# Designing a nanobody against a beta/gamma crystallin domain-containing protein

The target, a beta/gamma crystallin domain-containing protein from Pseudonocardiaceae: MEFGVKIFLRRCGALVAAAVTATVVNPGTAAAIDQVPCNSDEFVRVRMHYENQKDRDYCYANGGEEIWNGRWWVTRIWTGNNRVQWFGDSRWQPSQPINKWTTMRWPNHPGGVRINGIRIV

The starting nanobody, numbered sequentially along its chain: QVQLQESGGGLVQAGGSLRLSCKASGIILKNFLLTWYRQAPGKERELVALITTLGRTETVDSVKGRFTISRDNVQNTVYLEMNNLKPEDTAVYYCNAASWDTDLDYWGQGTQVTVSS

Folding the sequences together gives this model.
């Protein structure tokens, strides 16, 4: 299972093999961020729309980050059981991640703000 | 009109117990993340305990094993049972109802808990 191990280590950390997990030289790997169904208040939940489309909700779990290509507008972020940064103005912000169980809103920007990524720390 | 009303606070000696209640009107609490916060004078408000919409509970380390959060969906009420109280637990206790689906959290007005030595 060397192929899977190698890919796992490059995406999540180190080989022989990802799953493996697991040797003296492979202590453990960071999970990649996962998009998940929005069925729990434990998950990060981002309300956003592409261009001028209607808002939809996108939920995320596990540590890591995702970048969204194109003109995304974020109107709301719920952190759930996670500490969170967003990618905007060409940087991950805020420098002190948003605490768990927090809703981030932009009331002066009802159409949302330009954000192109989410990070669970 | 949404209202959260805390009750059950008061003066108690160290080692004693209190049960705080937060009764809601205008919302159905089972659809909300429910949190107890506390704020001592001159300090920032801090999370104490929460119960998720799916029923998982969490308490901060400083009160773990002493405080228990629970919800009664029939009475539309969230509780905080506080045992083995310490002077450091002295604060105003607030209930909070949060939903990702609303524009604002809902807050009660608070109830004072004072623990004397």
């Amino acid at each position: 299972m060397e192929f899977g191990v190698k890919i796992f280590l490059r995406r999540c950390g180190a080989l022989v093999a990802a799953a493996v997990t697991a040797t003296v030289v492979n202590p453990g790997t960071a999970a990649a961020i996962d998009q998940v169904p929005c069925n729990s208040d434990e998950f990060v939940r981002v309300r956003m729309h592409y261009e001028n489309q209607k808002d939809r909700d996108y939920c995320y779990a596990n540590g890591g980050e995702e970048i969204w290509n194109g003109r995304w507008w974020v109107t709301r972020i719920w952190t759930g059981n996670n500490r969170v940064q967003w990618f905007g103005d060409s940087r991950w912000q805020p420098s002190q991640p948003i605490n768990k169980w927090t809703t981030m809103r932009w009331p002066n920007h009802p159409g949302g703000v330009r954000i192109n990524g989410i990070r669970i720390v | 009109q949404v209202q959260l009303q805390e009750s059950g606070g008061g003066l108690v000696q160290a080692g004693g117990s209190l049960r705080l209640s937060c009764k809601a009107s205008g919302i159905i609490l089972k659809n909300f993340l429910l949190t107890w916060y506390r704020q001592a004078p001159g300090k920032e408000r801090e999370l104490v305990a929460l119960i998720t919409t799916l029923g998982r509970t969490e308490t901060v380390d400083s009160v773990k094993g002493r405080f228990t959060i629970s919800r009664d969906n029939v009475q539309n009420t969230v509780y905080l049972e506080m045992n083995n109280l310490k002077p450091e637990d002295t604060a105003v206790y607030y209930c909070n109802a949060a939903s990702w689906d609303t524009d604002l959290d809902y807050w009660g007005q608070g109830t004072q808990v004072t623990v004397s030595s």

All structures and binding changes described here are computational predictions, and none has been checked by experiment.

## 1. Positions 58 and 100

The first variant changes E to I at position 58 in CDR2 and W to Q at position 100 in CDR3. E58 grazes target N81 and W101, while W100 lies against target R45, R47, D57 and W78 and hydrogen-bonds through its backbone to target R76.

The pair is predicted to be severely damaging, so the starting design remains the baseline. No reliable pose emerges. Glutamine probably cannot cover the surface that tryptophan does.

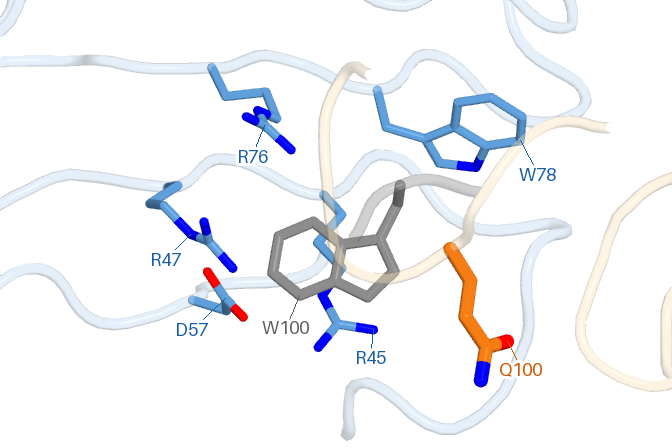
W to Q at position 100, overlaid on the baseline pose near target R45, R47 and W78, with the old side chain gray, the new one orange and target residues blue. Each close-up shows one of several predicted models, with close polar atoms joined by dashes; the text goes by what most predictions agree on, which may be fewer bonds.

## 2. Positions 50 and 54

Both mutations fall in CDR2: L to R at position 50 and L to P at position 54. L50 rests on target W101, and L54 skims target N39 and S40.

This variant is predicted to destabilize the complex and is set aside. R50 still meets target W101, P54 and binder T52 engage target E42, and binder T102 loses its backbone hydrogen bond to target R76. Placing a charge in a hydrophobic contact, or stiffening the loop, may outweigh the gains.

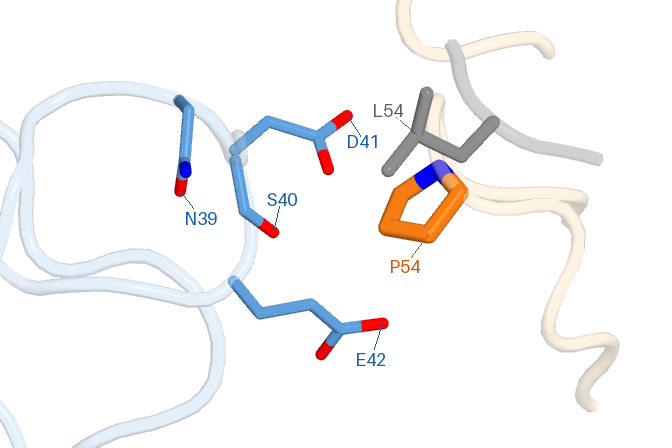
L to P at position 54, with target N39, S40, D41 and E42.

## 3. Positions 99 and 100

CDR3 receives S to N at position 99 and W to R at position 100. S99 has no lasting target contact, whereas W100 spans target R45, R47, D57 and W78.

The combination is predicted to be advantageous and becomes the baseline. N99 makes no steady contact, but R100 hydrogen-bonds to the backbone of target D41 and F43 and lies against target D41, R45 and W78. The pose shifts: binder L47 and E58 reach target W101, and T52 reaches target D41, while binder T102 and D103 lose backbone hydrogen bonds and L33 leaves target W78. Arginine's long reach and multiple hydrogen-bond donors plausibly suit this site, though N99 may also contribute.

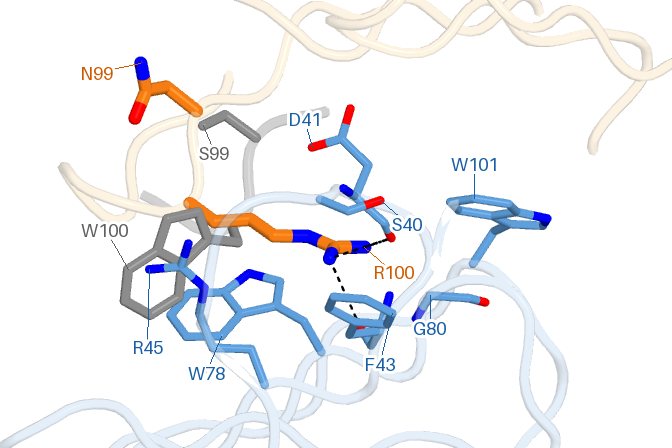
W to R at position 100 and S to N at position 99, with target D41, F43, R45 and W78.

## 4. Positions 54 and 100

Next come L to F at position 54 and R to E at position 100. L54 only brushes target N39 and S40; R100 bonds to the backbone of target D41 and F43.

Strong destabilization of the complex is predicted, and the baseline stands. The variant has no dependable pose. Glutamate cannot donate arginine's hydrogen bonds and may be repelled by target D41.

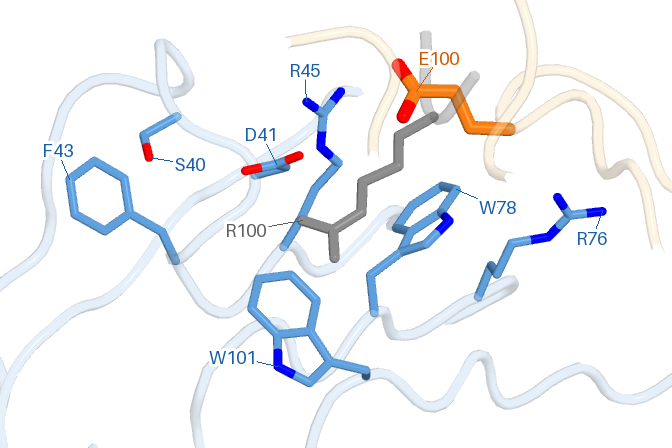
R to E at position 100, with target D41, F43 and R45.

## 5. Positions 50 and 100

This variant combines L to P at position 50, which contacts target W101, with R to G at position 100, which reaches target D41 and F43.

It is predicted to be highly damaging and is dropped. No convincing pose is found. Glycine removes the whole side chain and proline may distort the start of CDR2, so either could be responsible.

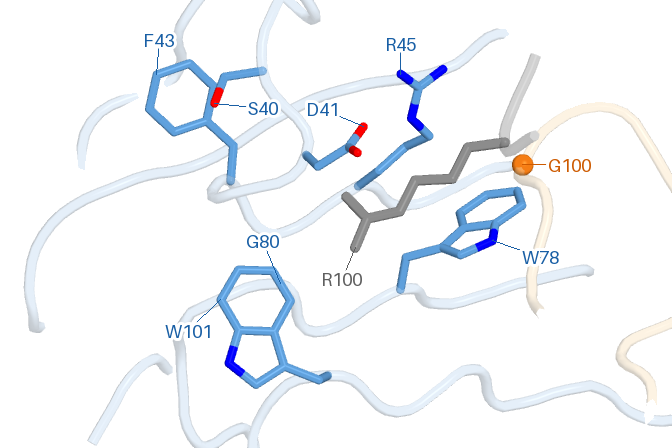
R to G at position 100, with target D41, F43, R45 and W78.

## 6. Positions 33 and 100

The mutations are L to Y at position 33 in CDR1 and R to K at position 100. L33 sits against target W101, and R100 against target D41, R45 and W78.

Together they are predicted to destabilize the complex greatly, leaving the baseline unchanged. The pose is uncertain. Lysine keeps the charge but lacks arginine's flat, branched bonding group, and tyrosine may crowd target W101.

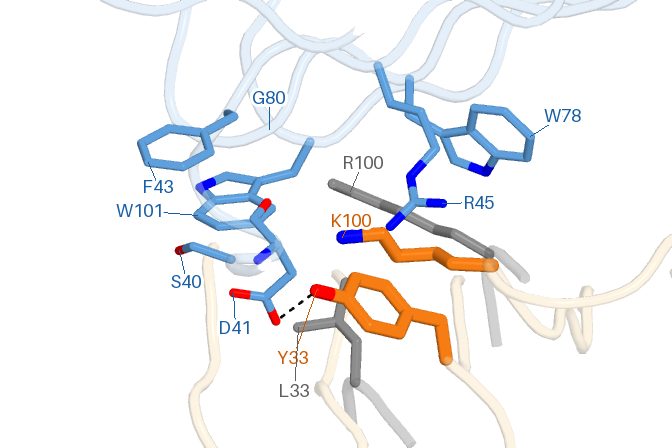
R to K at position 100 and L to Y at position 33, with target D41, F43 and W101.

## 7. Positions 103 and 105

In CDR3, the variant has D to E at position 103 and D to M at position 105. Binder D103 forms salt bridges with target R76 and R105, and binder D105 lightly touches target R105.

The prediction is heavy damage, and neither mutation is kept. In a shifted pose, E103 pairs with target R47 and R76, M105 has no steady contact, and binder L47 leaves target W101. Losing both acidic partners of target R105 may cost more than the new salt bridge provides.

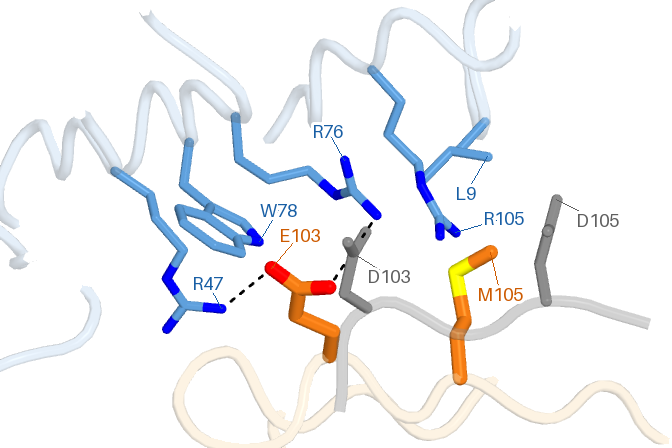
D to E at position 103 and D to M at position 105, with target R47, R76 and R105.

## 8. Positions 31 and 98

Here the mutations are N to D at position 31 in CDR1 and A to L at position 98 in CDR3. Neither original residue contacts the target consistently in the baseline.

The variant is predicted to stabilize the complex and becomes the new baseline. D31 still has no steady contact, and L98 just reaches target W78 and T103. These contacts hardly explain the gain. Leucine may fill a little space, or the added negative charge may suit the arginine-rich target surface.

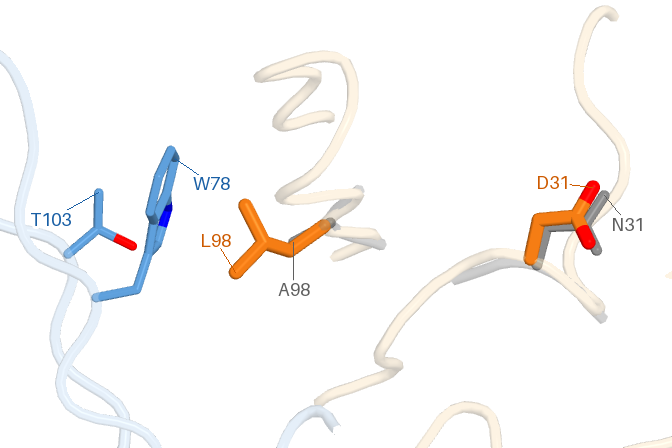
A to L at position 98 and N to D at position 31, with target W78 and T103.

## 9. Positions 54 and 56

CDR2 takes L to D at position 54 and R to Y at position 56. L54 grazes target N39 and D41, while R56 forms a salt bridge with target E42.

A large destabilization is predicted, so the baseline is retained. D54 makes no lasting contact, Y56 rests on target E42 and W101, and binder T53 no longer packs against target D41. The likely problem is electrostatic: the loop loses a positive charge and gains a negative one near acidic target residues.

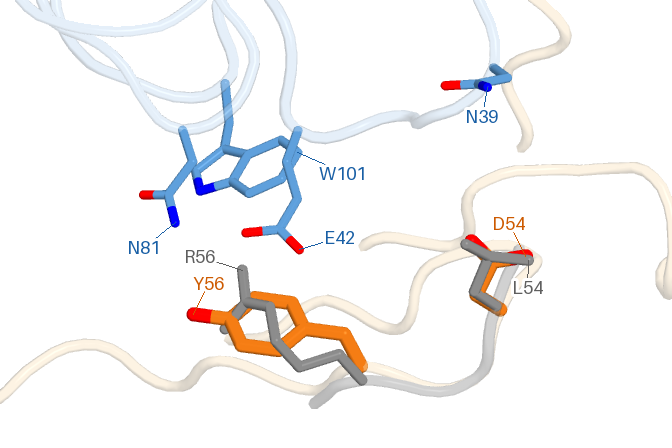
R to Y at position 56 and L to D at position 54, with target N39, E42 and W101.

## 10. Positions 33 and 101

This variant pairs L to T at position 33 with D to E at position 101 in CDR3. In the current baseline, L33 lies against target D41 and W101. Binder D101 has a salt bridge with target R45 and a backbone hydrogen bond to target R47.

The mutations are predicted to be damaging and are discarded. T33 hydrogen-bonds to target D41 but loses leucine's packing, and E101 keeps only the backbone bond. The new polar contact apparently cannot repay these losses.

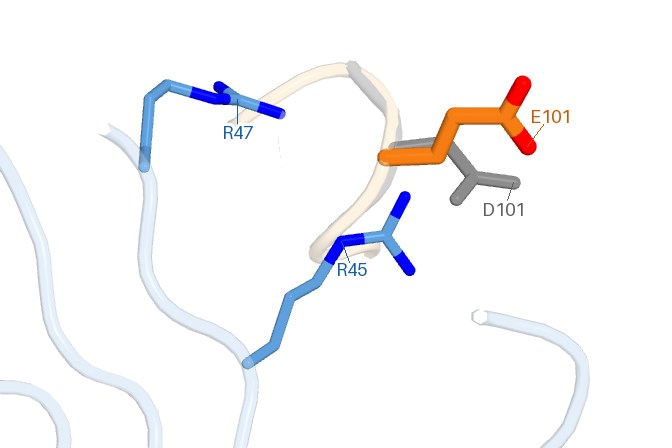
D to E at position 101, with target R45 and R47.

## 11. Positions 100 and 103

R to K at position 100 is now joined by D to S at position 103. In this baseline, R100 bonds to the backbone of target S40, D41 and F43 and forms a salt bridge with target D41. Binder D103 pairs with target R76.

Severe damage is predicted, and the baseline holds. No trustworthy pose results. Serine cannot form a salt bridge, and lysine probably cannot reproduce arginine's network.

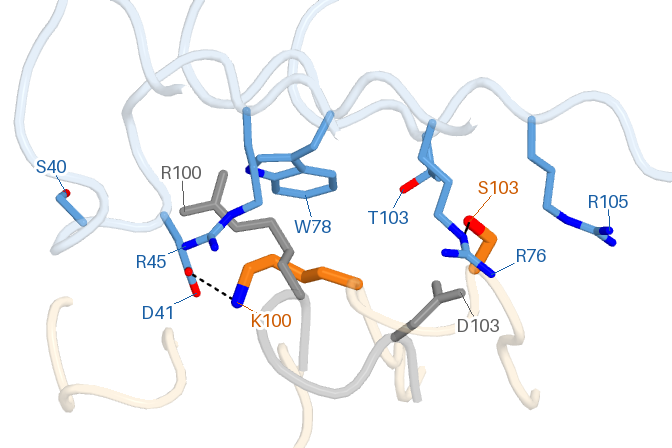
R to K at position 100 and D to S at position 103, with target S40, D41 and R76.

## 12. Positions 58 and 100

The variant carries E to A at position 58 and R to I at position 100. E58 hydrogen-bonds to target W101, and R100 to the target backbone around D41.

It is predicted to destabilize the complex sharply and is not adopted. Its placement is unresolved. Neither new side chain can hydrogen-bond, which may leave polar target groups without partners.

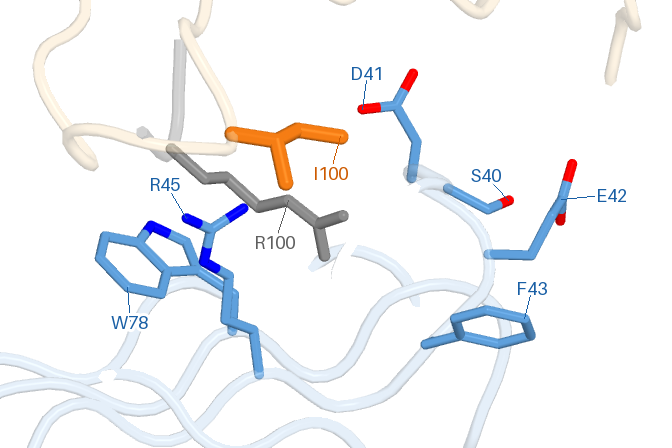
R to I at position 100, overlaid on the baseline pose near target S40, D41 and F43.

## 13. Positions 33 and 101

L to N at position 33 accompanies D to G at position 101. L33 contacts target D41 and W101, while binder D101 pairs with target R45.

This combination is predicted to be very damaging, and the baseline stays. No credible pose is obtained. Asparagine is probably a poorer partner for an aromatic ring, and glycine removes the salt bridge and may loosen CDR3.

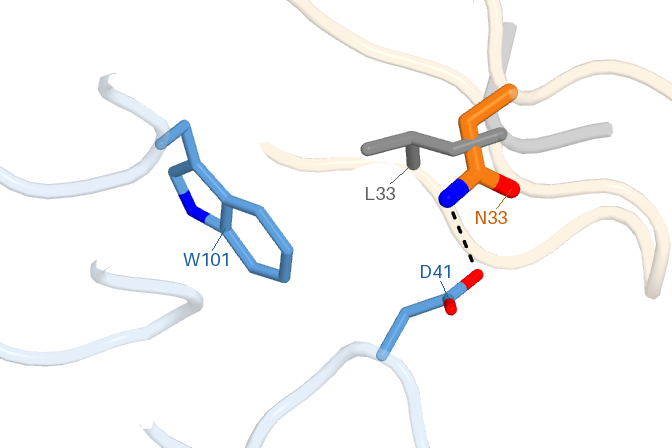
L to N at position 33, with target D41 and W101.

## 14. Positions 101 and 105

The mutations are D to Y at position 101 and D to Q at position 105. In the baseline, these aspartates form salt bridges with target R45 and R105, respectively.

The complex is predicted to be greatly destabilized, so both aspartates remain. The variant lacks a well-defined pose, plausibly because neutral side chains no longer complement the target's arginines.

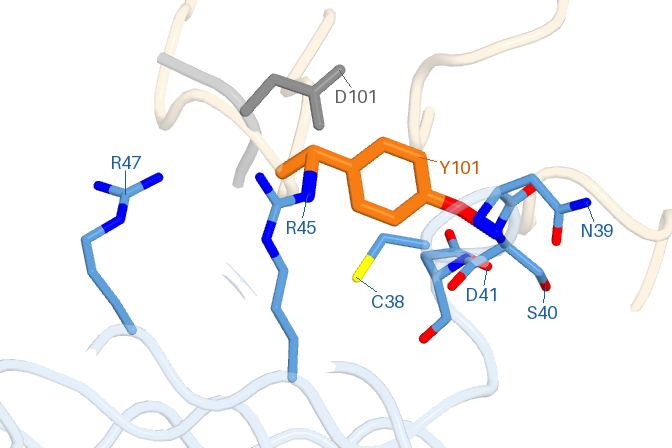
D to Y at position 101, with target D41, R45 and R47.

## 15. Positions 58 and 100

This variant makes E to D at position 58 and R to T at position 100. E58 bonds to target W101, and R100 to target S40, D41 and F43.

Major damage is predicted, and the baseline is kept. The pose cannot be established. Both replacements are polar but shorter, and may fall short of their partners.

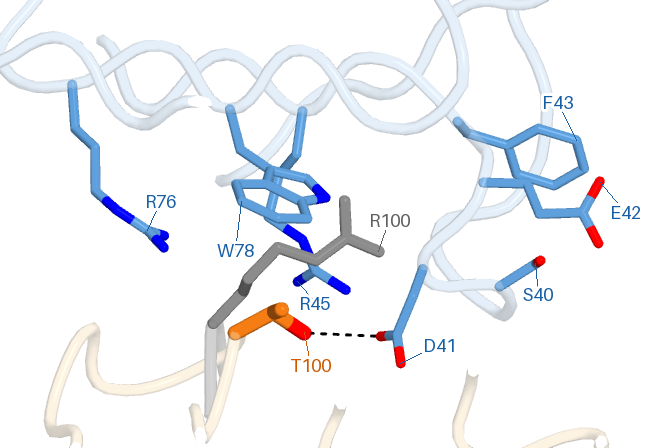
R to T at position 100, with target S40, D41 and F43.

## 16. Positions 50 and 105

L to F at position 50 is combined with D to G at position 105. L50 rests against target W101, and binder D105 pairs with target R105.

The pair is predicted to destabilize the complex severely and is rejected. No reliable pose appears. Phenylalanine may be too bulky here, and glycine gives up a salt bridge.

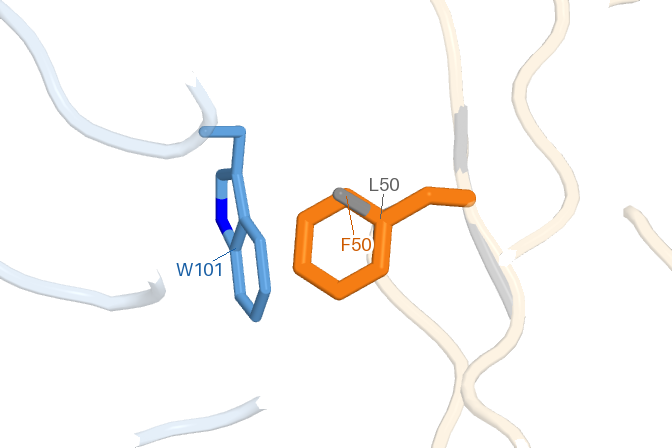
L to F at position 50, overlaid on the baseline pose beside target W101.

## What the predictions favor

The best design is variant 8, which is predicted to bind far better than the start and has a confidently modelled interface. It carries N to D at position 31, A to L at position 98, S to N at position 99 and W to R at position 100.

Its sequence: QVQLQESGGGLVQAGGSLRLSCKASGIILKDFLLTWYRQAPGKERELVALITTLGRTETVDSVKGRFTISRDNVQNTVYLEMNNLKPEDTAVYYCNALNRDTDLDYWGQGTQVTVSS

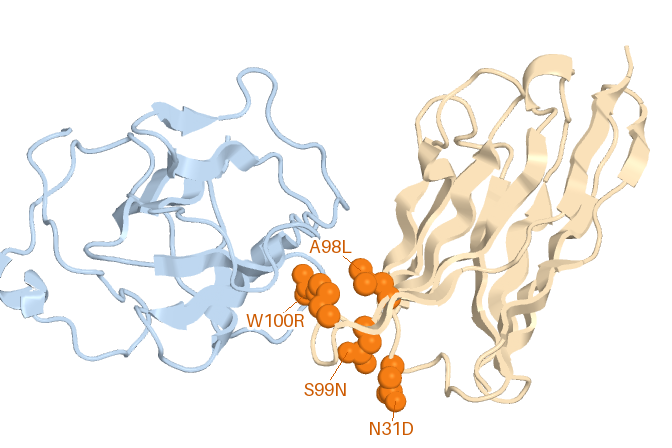
The final complex, with the target pale blue, the binder pale orange and side chains that differ from the start as orange spheres.

The predictions favor arginine at binder position 100, reaching the backbone of target S40, D41 and F43 and pairing with D41, despite the like charge of target R45 nearby. Every variant that replaces it fares far worse, even with lysine, although each also carries another mutation.

Around this arginine, charges are complementary. Binder D101, D103 and D105 meet target R45, R76 and R105, respectively, while binder R56 meets target E42. Binder T52 and T53 lie against target D41, with T53 adding hydrogen bonds. Target W101 appears to suit medium-sized hydrophobic side chains, supplied by binder L33, L50 and framework L47, plus a hydrogen bond from binder E58.

The predictions argue against neutralizing or lengthening the CDR3 aspartates, making CDR2 more acidic near target D41 and E42, and replacing L33 or L50 with polar, aromatic or proline residues. Because the mutations come in pairs, these preferences remain inferences about each position.